Mutations in a nanobody designed against acyl carrier protein

The target is acyl carrier protein from Rhizobium radiobacter: MNTPDINGAIQNILVEHLYVECKPEDIGLSDSLRADLGVDSLGFVELKEQVEKTFGIVIPDSDFTPDNFATVETVAKLVTKKLGEN

The starting nanobody, numbered sequentially along its chain: QVQLQESGGGLVQPGGSLRLSCAASGLTGDVISMSWYRQAPGKERELVATTFVKTDLPQYADSVKGRFTISRDNAKNTVSLQMNSLKPEDTAVYYCNLRGESGGRIEQYWGQGTQVTVSS

A model of the two together, with the target as the first chain:
Amino acid sequence: MNTPDINGAIQNILVEHLYVECKPEDIGLSDSLRADLGVDSLGFVELKEQVEKTFGIVIPDSDFTPDNFATVETVAKLVTKKLGEN
Amino acid sequence: QVQLQESGGGLVQPGGSLRLSCAASGLTGDVISMSWYRQAPGKERELVATTFVKTDLPQYADSVKGRFTISRDNAKNTVSLQMNSLKPEDTAVYYCNLRGESGGRIEQYWGQGTQVTVSS
């Protein structure tokens, strides 16, 4: 299912590629990806790669941080930033 | 090699409309997105609108929401930007951007730009 915005696309990745056990729309934008959704170290690598491929951006190691990957909302802000950087 | 060609720019009065078009050729991989950016004199280039192959809704800069509409034709690898209710602040060079994936690598491509001037 394609969601209509960046948040929705990240929610779909979490369910379809990281196998978070809920509906994409039930993932809160401020839910902790690690604490609330159980994403582990391998899951964060997969999330980074799927975000890169979905939005056509490159996330360098300097942006692959716990703060940027804390929630759907913070990942979406990173995506928006990278799209604007050219 | 991938090339992007913009068209449709020009001079228009405030309140007028223009339609920009961008055609991609030489594609060797999958298209991820096609986008429009703009750069006004003395300012940094900014994202105006983007489409993604994997999502249904385009994204817009707040300054253009409700006035501009991006659309994409996947069969022709063409993106268009319908610009309505144009303001002098929309004056800029508009650039087409394509993000693609080939061989596991993500690449960006840019057109040469088309000038849009909104003036009385």
């Amino acid at each position: 299912m394609n969601t209509p915005d960046i948040n929705g696309a990240i929610q779909n990745i979490l369910v379809e590629h990281l196998y978070v056990e809920c509906k994409p729309e039930d993932i809160g934008l401020s839910d902790s990806l690690r604490a609330d959704l159980g994403v582990d170290s391998l899951g964060f690598v997969e999330l980074k790669e799927q975000v890169e491929k979905t939005f056509g951006i490159v996330i360098p190691d300097s942006d692959f941080t716990p703060d940027n990957f804390a929630t759907v909302e913070t990942v979406a802000k990173l995506v928006t930033k990278k799209l604007g950087e050219n | 090699q991938v090339q992007l060609q913009e068209s449709g720019g020009g001079l228009v009065q405030p309140g007028g409309s223009l339609r920009l078009s961008c055609a991609a050729s030489g594609l060797t991989g999958d298209v991820i997105s096609m986008s429009w950016y703009r750069q006004a004199p003395g300012k940094e280039r900014e994202l105006v609108a983007t489409t993604f192959v994997k999502t249904d809704l385009p994204q817009y800069a707040d300054s253009v929401k409700g006035r501009f509409t991006i659309s994409r034709d996947n069969a022709k690898n063409t993106v268009s930007l319908q610009m309505n209710s144009l303001k002098p602040e929309d004056t800029a060079v508009y650039y087409c951007n394509l993000r693609g994936e080939s061989g596991g690598r993500i690449e960006q491509y840019w057109g040469q730009g088309t000038q849009v001037t909104v003036s009385s």

All structures and effects on binding described here are computed predictions, not laboratory measurements.

1. S33G in CDR1, F52V and Q59M in CDR2, and R99P in CDR3 are together expected to hurt greatly against the starting design, which remains the reference. In the reference, binder Phe52 lies against target Phe55 and Leu83, binder Gln59 meets target Ile6, and binder Arg99 hydrogen-bonds to the backbone of target Gly56. Binder Ser33 has no lasting partner. The mutant cannot be placed reliably on the target. Losing an aromatic ring and a hydrogen-bond donor could explain this, but no mutation can be singled out.

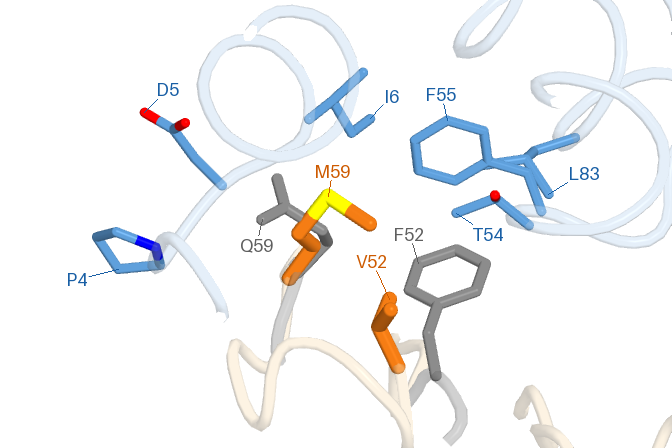
Q59M and F52V, overlaid on the reference pose near target Ile6, Phe55 and Leu83, with old side chains gray, new ones orange and target residues blue. The close-ups each come from a single predicted structure, whose polar contacts are dashed; a bond that most other predictions lack is treated as absent in the text.

2. T55V, in CDR2, is expected to hurt and is dropped. Binder Thr55 only grazes target Asn2, Thr3 and Ala9, yet the pose becomes uncertain when its hydroxyl gives way to valine's methyl group. Such faint contacts do not explain the result.

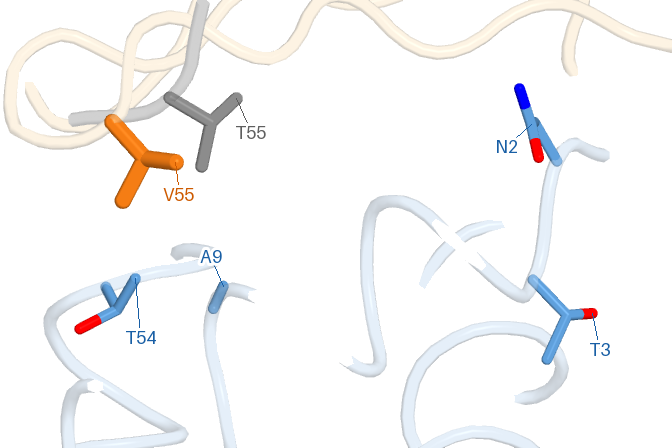
T55V beside target Asn2, Thr3, Ala9 and Thr54.

3. S33A, in CDR1, is expected to help greatly, and this mutant becomes the reference. Neither serine nor alanine keeps a contact with the target. Elsewhere, binder Tyr60 gains a backbone-to-backbone hydrogen bond with target Asn2, and binder Ile106 reaches target Val58. Removing the hydroxyl probably acts indirectly, perhaps by changing how the binding loops settle.

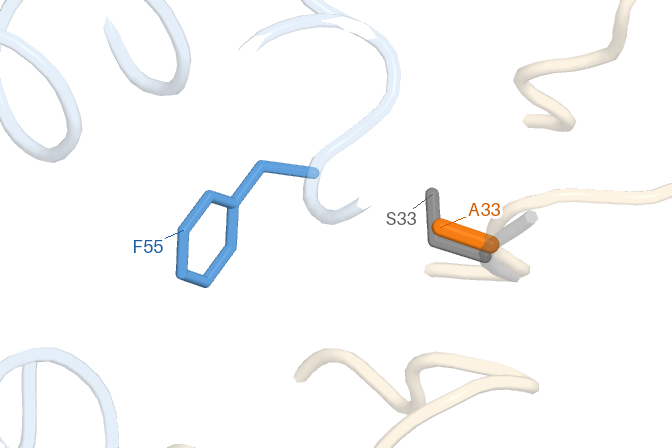
S33A with target Phe55.

4. With T55N, the change in CDR2 is expected to hurt severely, so the reference stands. Binder Thr55 brushes target Ala9 and Thr54, whereas asparagine holds no contact, and the bond from binder Tyr60 to target Asn2 disappears. The more polar side chain, which lacks threonine's branch next to the backbone, may alter the loop's shape.

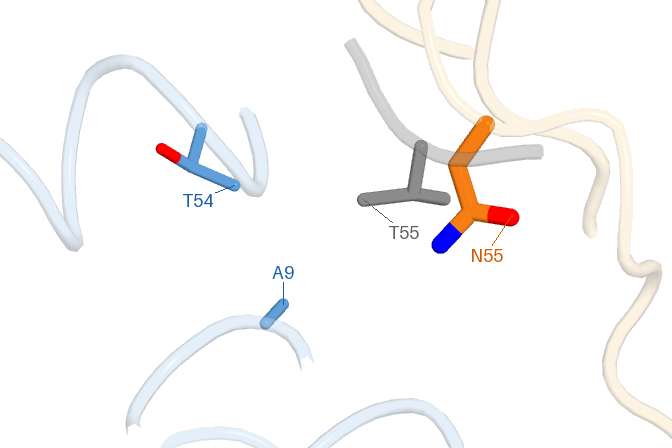
T55N near target Ala9 and Thr54.

5. The CDR1 mutation I32L is expected to help and joins S33A in the reference. Isoleucine rests on target Phe55 and Gly56, while leucine rests on target Lys53 and Gly56. Binder Lys54 also comes against target Thr54, although binder Tyr60 loses its bond to target Asn2. Leucine branches one carbon farther out, which may fit the hydrocarbon stem of the target lysine better.

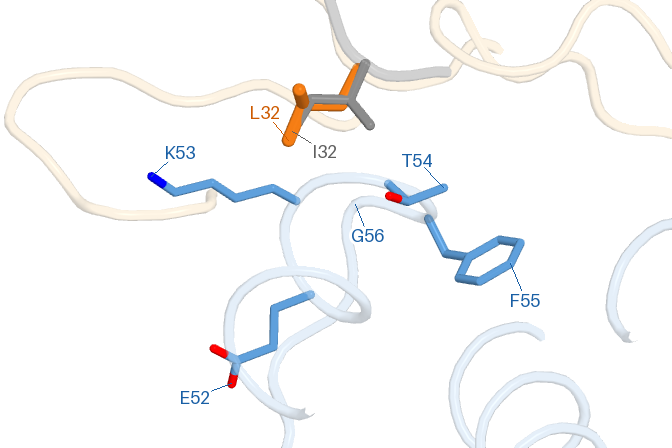
I32L along the target stretch from Glu52 to Gly56.

6. R99Q, in CDR3, is expected to hurt badly and is not kept. Binder Arg99 lies against target Gly56 and Leu83 and hydrogen-bonds to the backbone of both. With glutamine, no dependable pose emerges. Arginine's long arm and guanidinium group suit the bridging of backbone carbonyls, a job the shorter, neutral amide probably cannot do here.

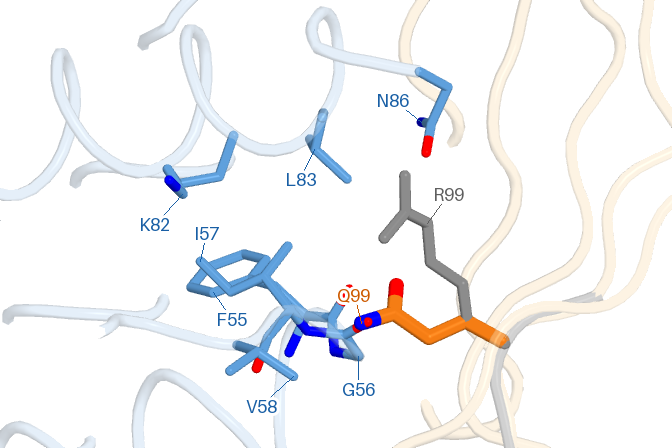
R99Q, overlaid on the reference pose, among target Phe55, Gly56, Lys82, Leu83 and Asn86.

7. G29L, in CDR1, is expected to make little difference, and the reference keeps glycine. Neither residue engages the target steadily, so the added hydrophobic surface seems to go unused. A backbone hydrogen bond appears between binder Tyr60 and target Met1 without evident benefit.

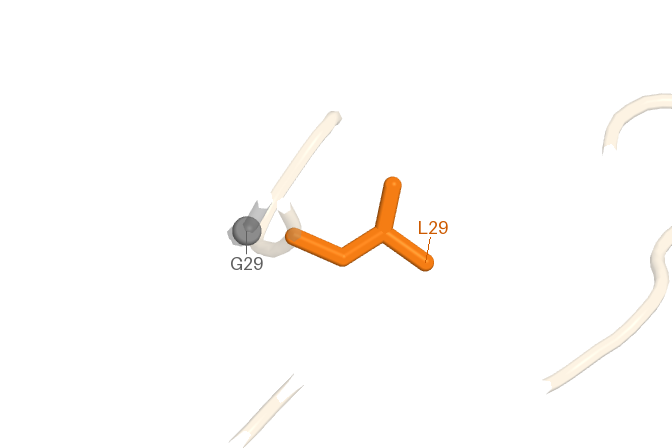
G29L, with no target residue close enough to draw.

8. Q108A, in CDR3, is expected to hurt greatly and is set aside. Binder Gln108 only skims target Asn86, and alanine loses even that. More tellingly, binder Arg99 gives up its bond to target Leu83, and binder Ile106 leaves target Gly56 and Ile57. The glutamine may therefore support CDR3, holding other residues in position while contacting little itself.

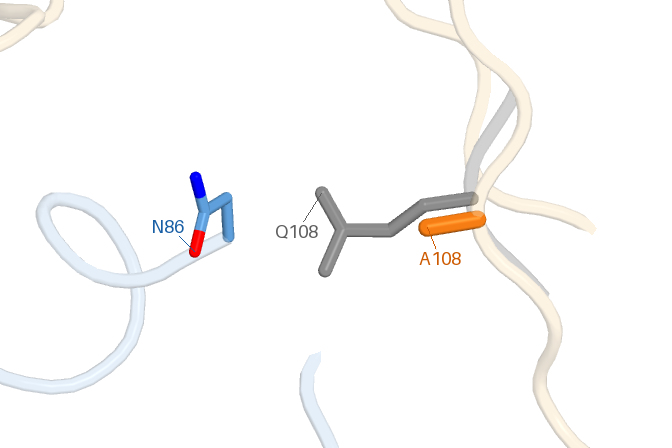
Q108A next to target Asn86.

9. The mutant combining D30E and A33S in CDR1, T55P in CDR2 and G103R in CDR3 is expected to hurt strongly, leaving the reference unchanged. Binder Glu30 gains a salt bridge to target Lys53, and binder Pro55 presses on target Thr54, which binder Lys54 releases. Binder Ser33 grazes target Phe55 as alanine does, and binder Arg103 finds no partner. These contacts explain little. Undoing the helpful S33A and constraining CDR2 with proline are plausible causes, though neither is isolated here.

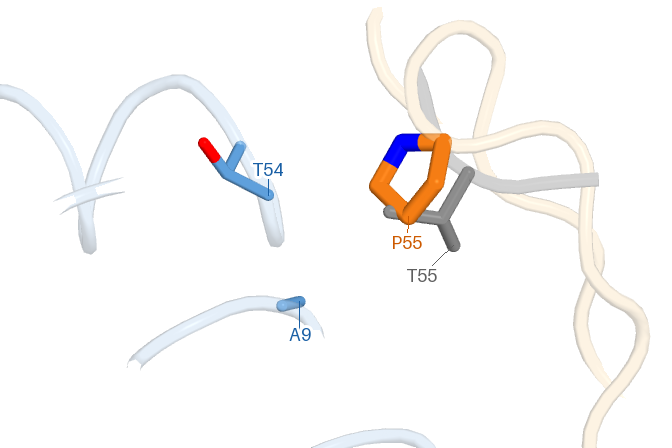
T55P beside target Ala9 and Thr54.

10. L32I, T55I, R99P and E101D, spread over all three CDRs, are expected to hurt heavily, and none is retained. The mutant has no well-defined position on the target. Proline cannot supply the bonds that binder Arg99 makes to target Gly56 and Leu83, and L32I reverses an earlier gain. Both are suspects, although the other mutations may contribute.

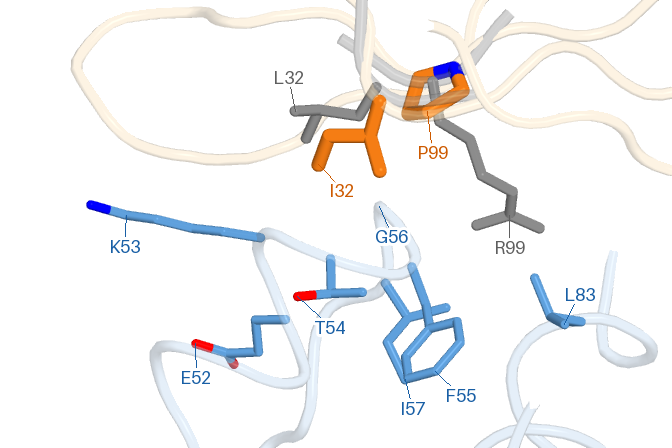
L32I and R99P, overlaid on the reference pose, near target Lys53, Phe55, Gly56 and Leu83.

11. On its own, D30E is expected neither to help nor to hurt, and the reference stays. Neither acidic side chain at this CDR1 position holds on to the target. The salt bridge of mutant 9 is absent, so glutamate's extra length is apparently not enough to create it.

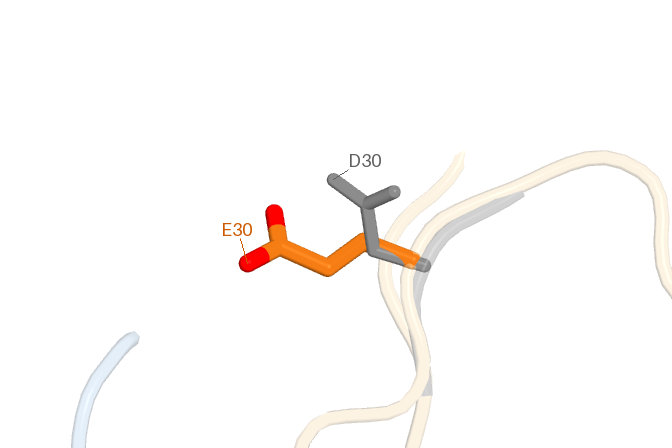
D30E, with no target residue within drawing range.

12. K54A in CDR2, with G100S, E101Y and I106F in CDR3, is expected to hurt greatly, and the set is discarded. Binder Ala54 still meets target Thr54, binder Ser100 stays clear, and binder Tyr101 lies more fully on target Lys53 than glutamate does. However, binder Phe106 trades target Gly56 and Ile57 for Lys53, and binder Arg99 loses its bond to target Leu83. The combined bulk may push CDR3 out of place.

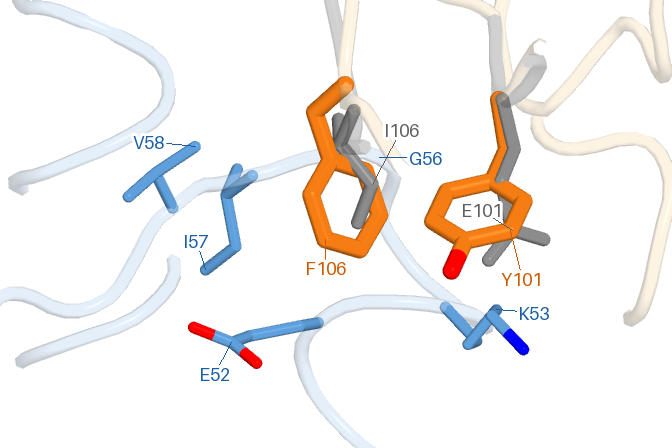
I106F and E101Y facing target Glu52, Lys53, Gly56, Ile57 and Val58.

13. I106M, in CDR3, is expected to hurt, so isoleucine stays. Binder Ile106 covers target Glu52, Gly56, Ile57 and Val58, where a helix runs into a loop. Methionine, like phenylalanine before it, keeps target Glu52 and Val58 but exchanges Gly56 and Ile57 for Lys53. Hydrophobicity alone seems insufficient, and a compact, branched shape probably fits this loop better.

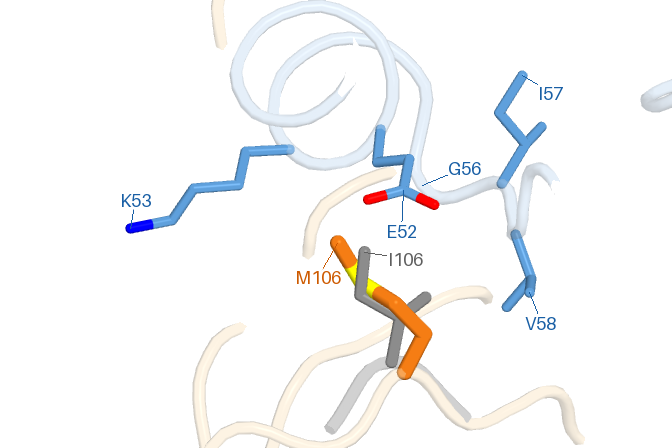
I106M against target Glu52, Lys53, Gly56, Ile57 and Val58.

14. Made together in CDR2, F52Q, K54W, P58S and Q59N are expected to hurt severely and are not adopted. No trustworthy pose results. The mutations remove the ring lying on target Phe55 and Leu83, add bulk beside target Thr54, replace a rigid proline, and shorten binder Gln59, which in the reference touches target Met1 and hydrogen-bonds to target Asp5. Any of these could matter.

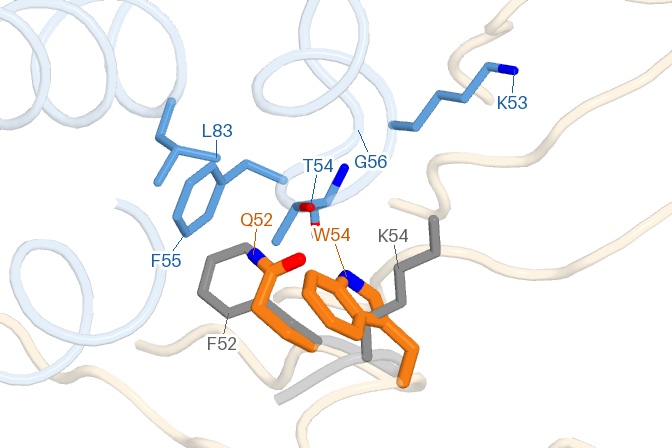
K54W and F52Q, overlaid on the reference pose, by target Lys53, Thr54, Phe55 and Leu83.

15. D30E in CDR1, T55V and P58T in CDR2, and G103R in CDR3 are jointly expected to help, and all enter the reference. Binder Val55 settles on target Thr54, which threonine only brushes, and binder Leu57 gains target Ile6. Binder Thr58 loses proline's faint contact with target Asp5, while binder Glu30 and Arg103 have no regular partners. Closer CDR2 packing is a plausible reason. Yet T55V alone is unfavorable in the starting design, so any benefit from valine presumably depends on the surrounding sequence.

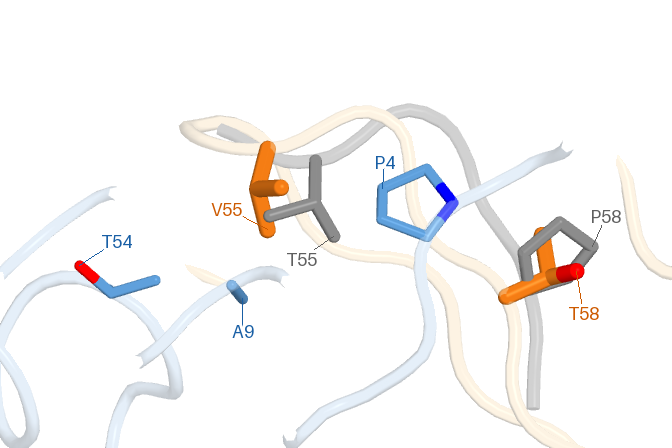
T55V and P58T near target Pro4, Ala9 and Thr54.

16. F52Y and L57E in CDR2, with E101I and I106P in CDR3, are expected to hurt greatly, and the reference holds. The mutant's placement is unresolved. It adds a hydroxyl to the ring facing target Phe55 and Leu83, puts a negative charge near target Asp5 and Ile6, and replaces binder Ile106 with proline. Charge repulsion and lost nonpolar packing are both possible, but their shares cannot be separated.

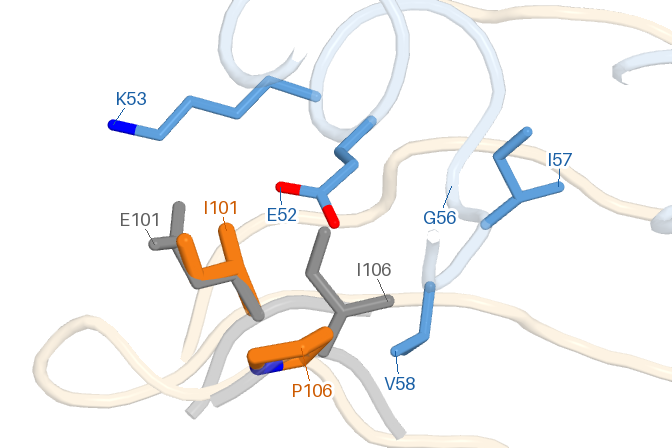
I106P and E101I, overlaid on the reference pose, with target Glu52, Lys53, Gly56, Ile57 and Val58.

17. L57F, in CDR2, is expected to leave binding about the same and is not carried forward. Leucine contacts target Asp5 and Ile6, and phenylalanine extends this to target Thr3, Pro4 and Phe55. There seems to be room for a ring, but the broader contact brings no clear predicted gain.

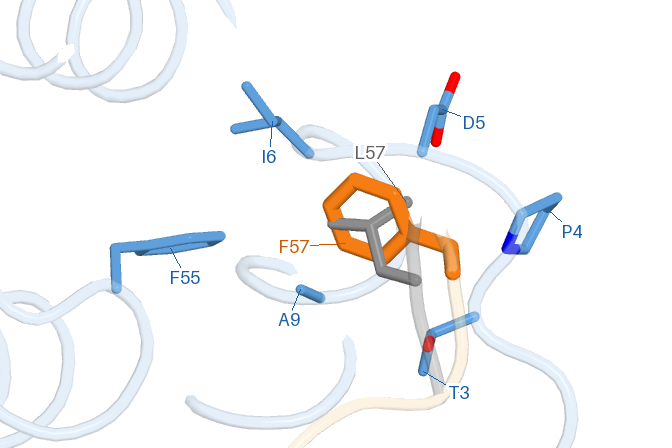
L57F among target Thr3, Pro4, Asp5, Ile6, Ala9 and Phe55.

The best design overall is mutant 15, which carries D30E, I32L, S33A, T55V, P58T and G103R and is predicted to bind far better than the starting nanobody.

Its sequence: QVQLQESGGGLVQPGGSLRLSCAASGLTGEVLAMSWYRQAPGKERELVATTFVKVDLTQYADSVKGRFTISRDNAKNTVSLQMNSLKPEDTAVYYCNLRGESRGRIEQYWGQGTQVTVSS

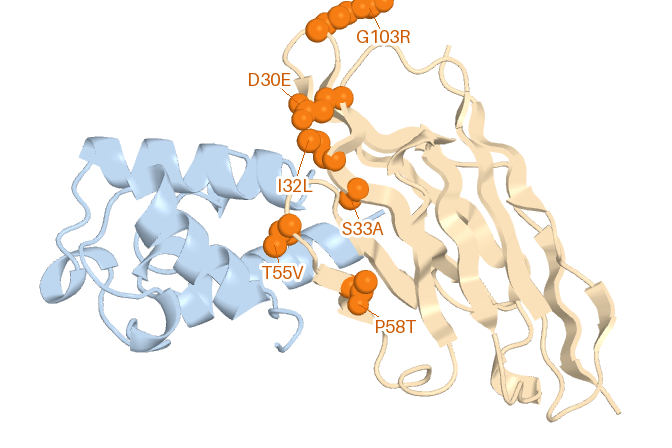
The final complex, with the target pale blue, the binder pale orange and side chains that differ from the start as orange spheres.

The predictions favor a binder that covers the target from Glu52 to Val58, together with target Leu83 and Ile6. The clearest preferences are for arginine at binder position 99, bridging the backbones of target Gly56 and Leu83, and for compact, branched isoleucine at binder position 106. At binder position 32, leucine is preferred to isoleucine beside target Lys53 and Gly56. Binder Phe52 supplies an aromatic face to target Phe55 and Leu83, and binder Tyr37 bonds to the backbone of target Leu83, though neither is tested alone.

In CDR2, the predictions accept leucine or phenylalanine at binder position 57, and valine at 55 in the company of other mutations. They also favor binder Ala33 and Gln108, which scarcely meet the target and probably position the loops. They disfavor replacing binder Arg99, lengthening binder Ile106, trimming binder Gln108 to alanine and putting asparagine at binder position 55. Every mutant that introduces proline also fares poorly, although always alongside other changes. Preserving the fit around target Gly56 and Leu83 appears to matter more than adding contacts at the edges.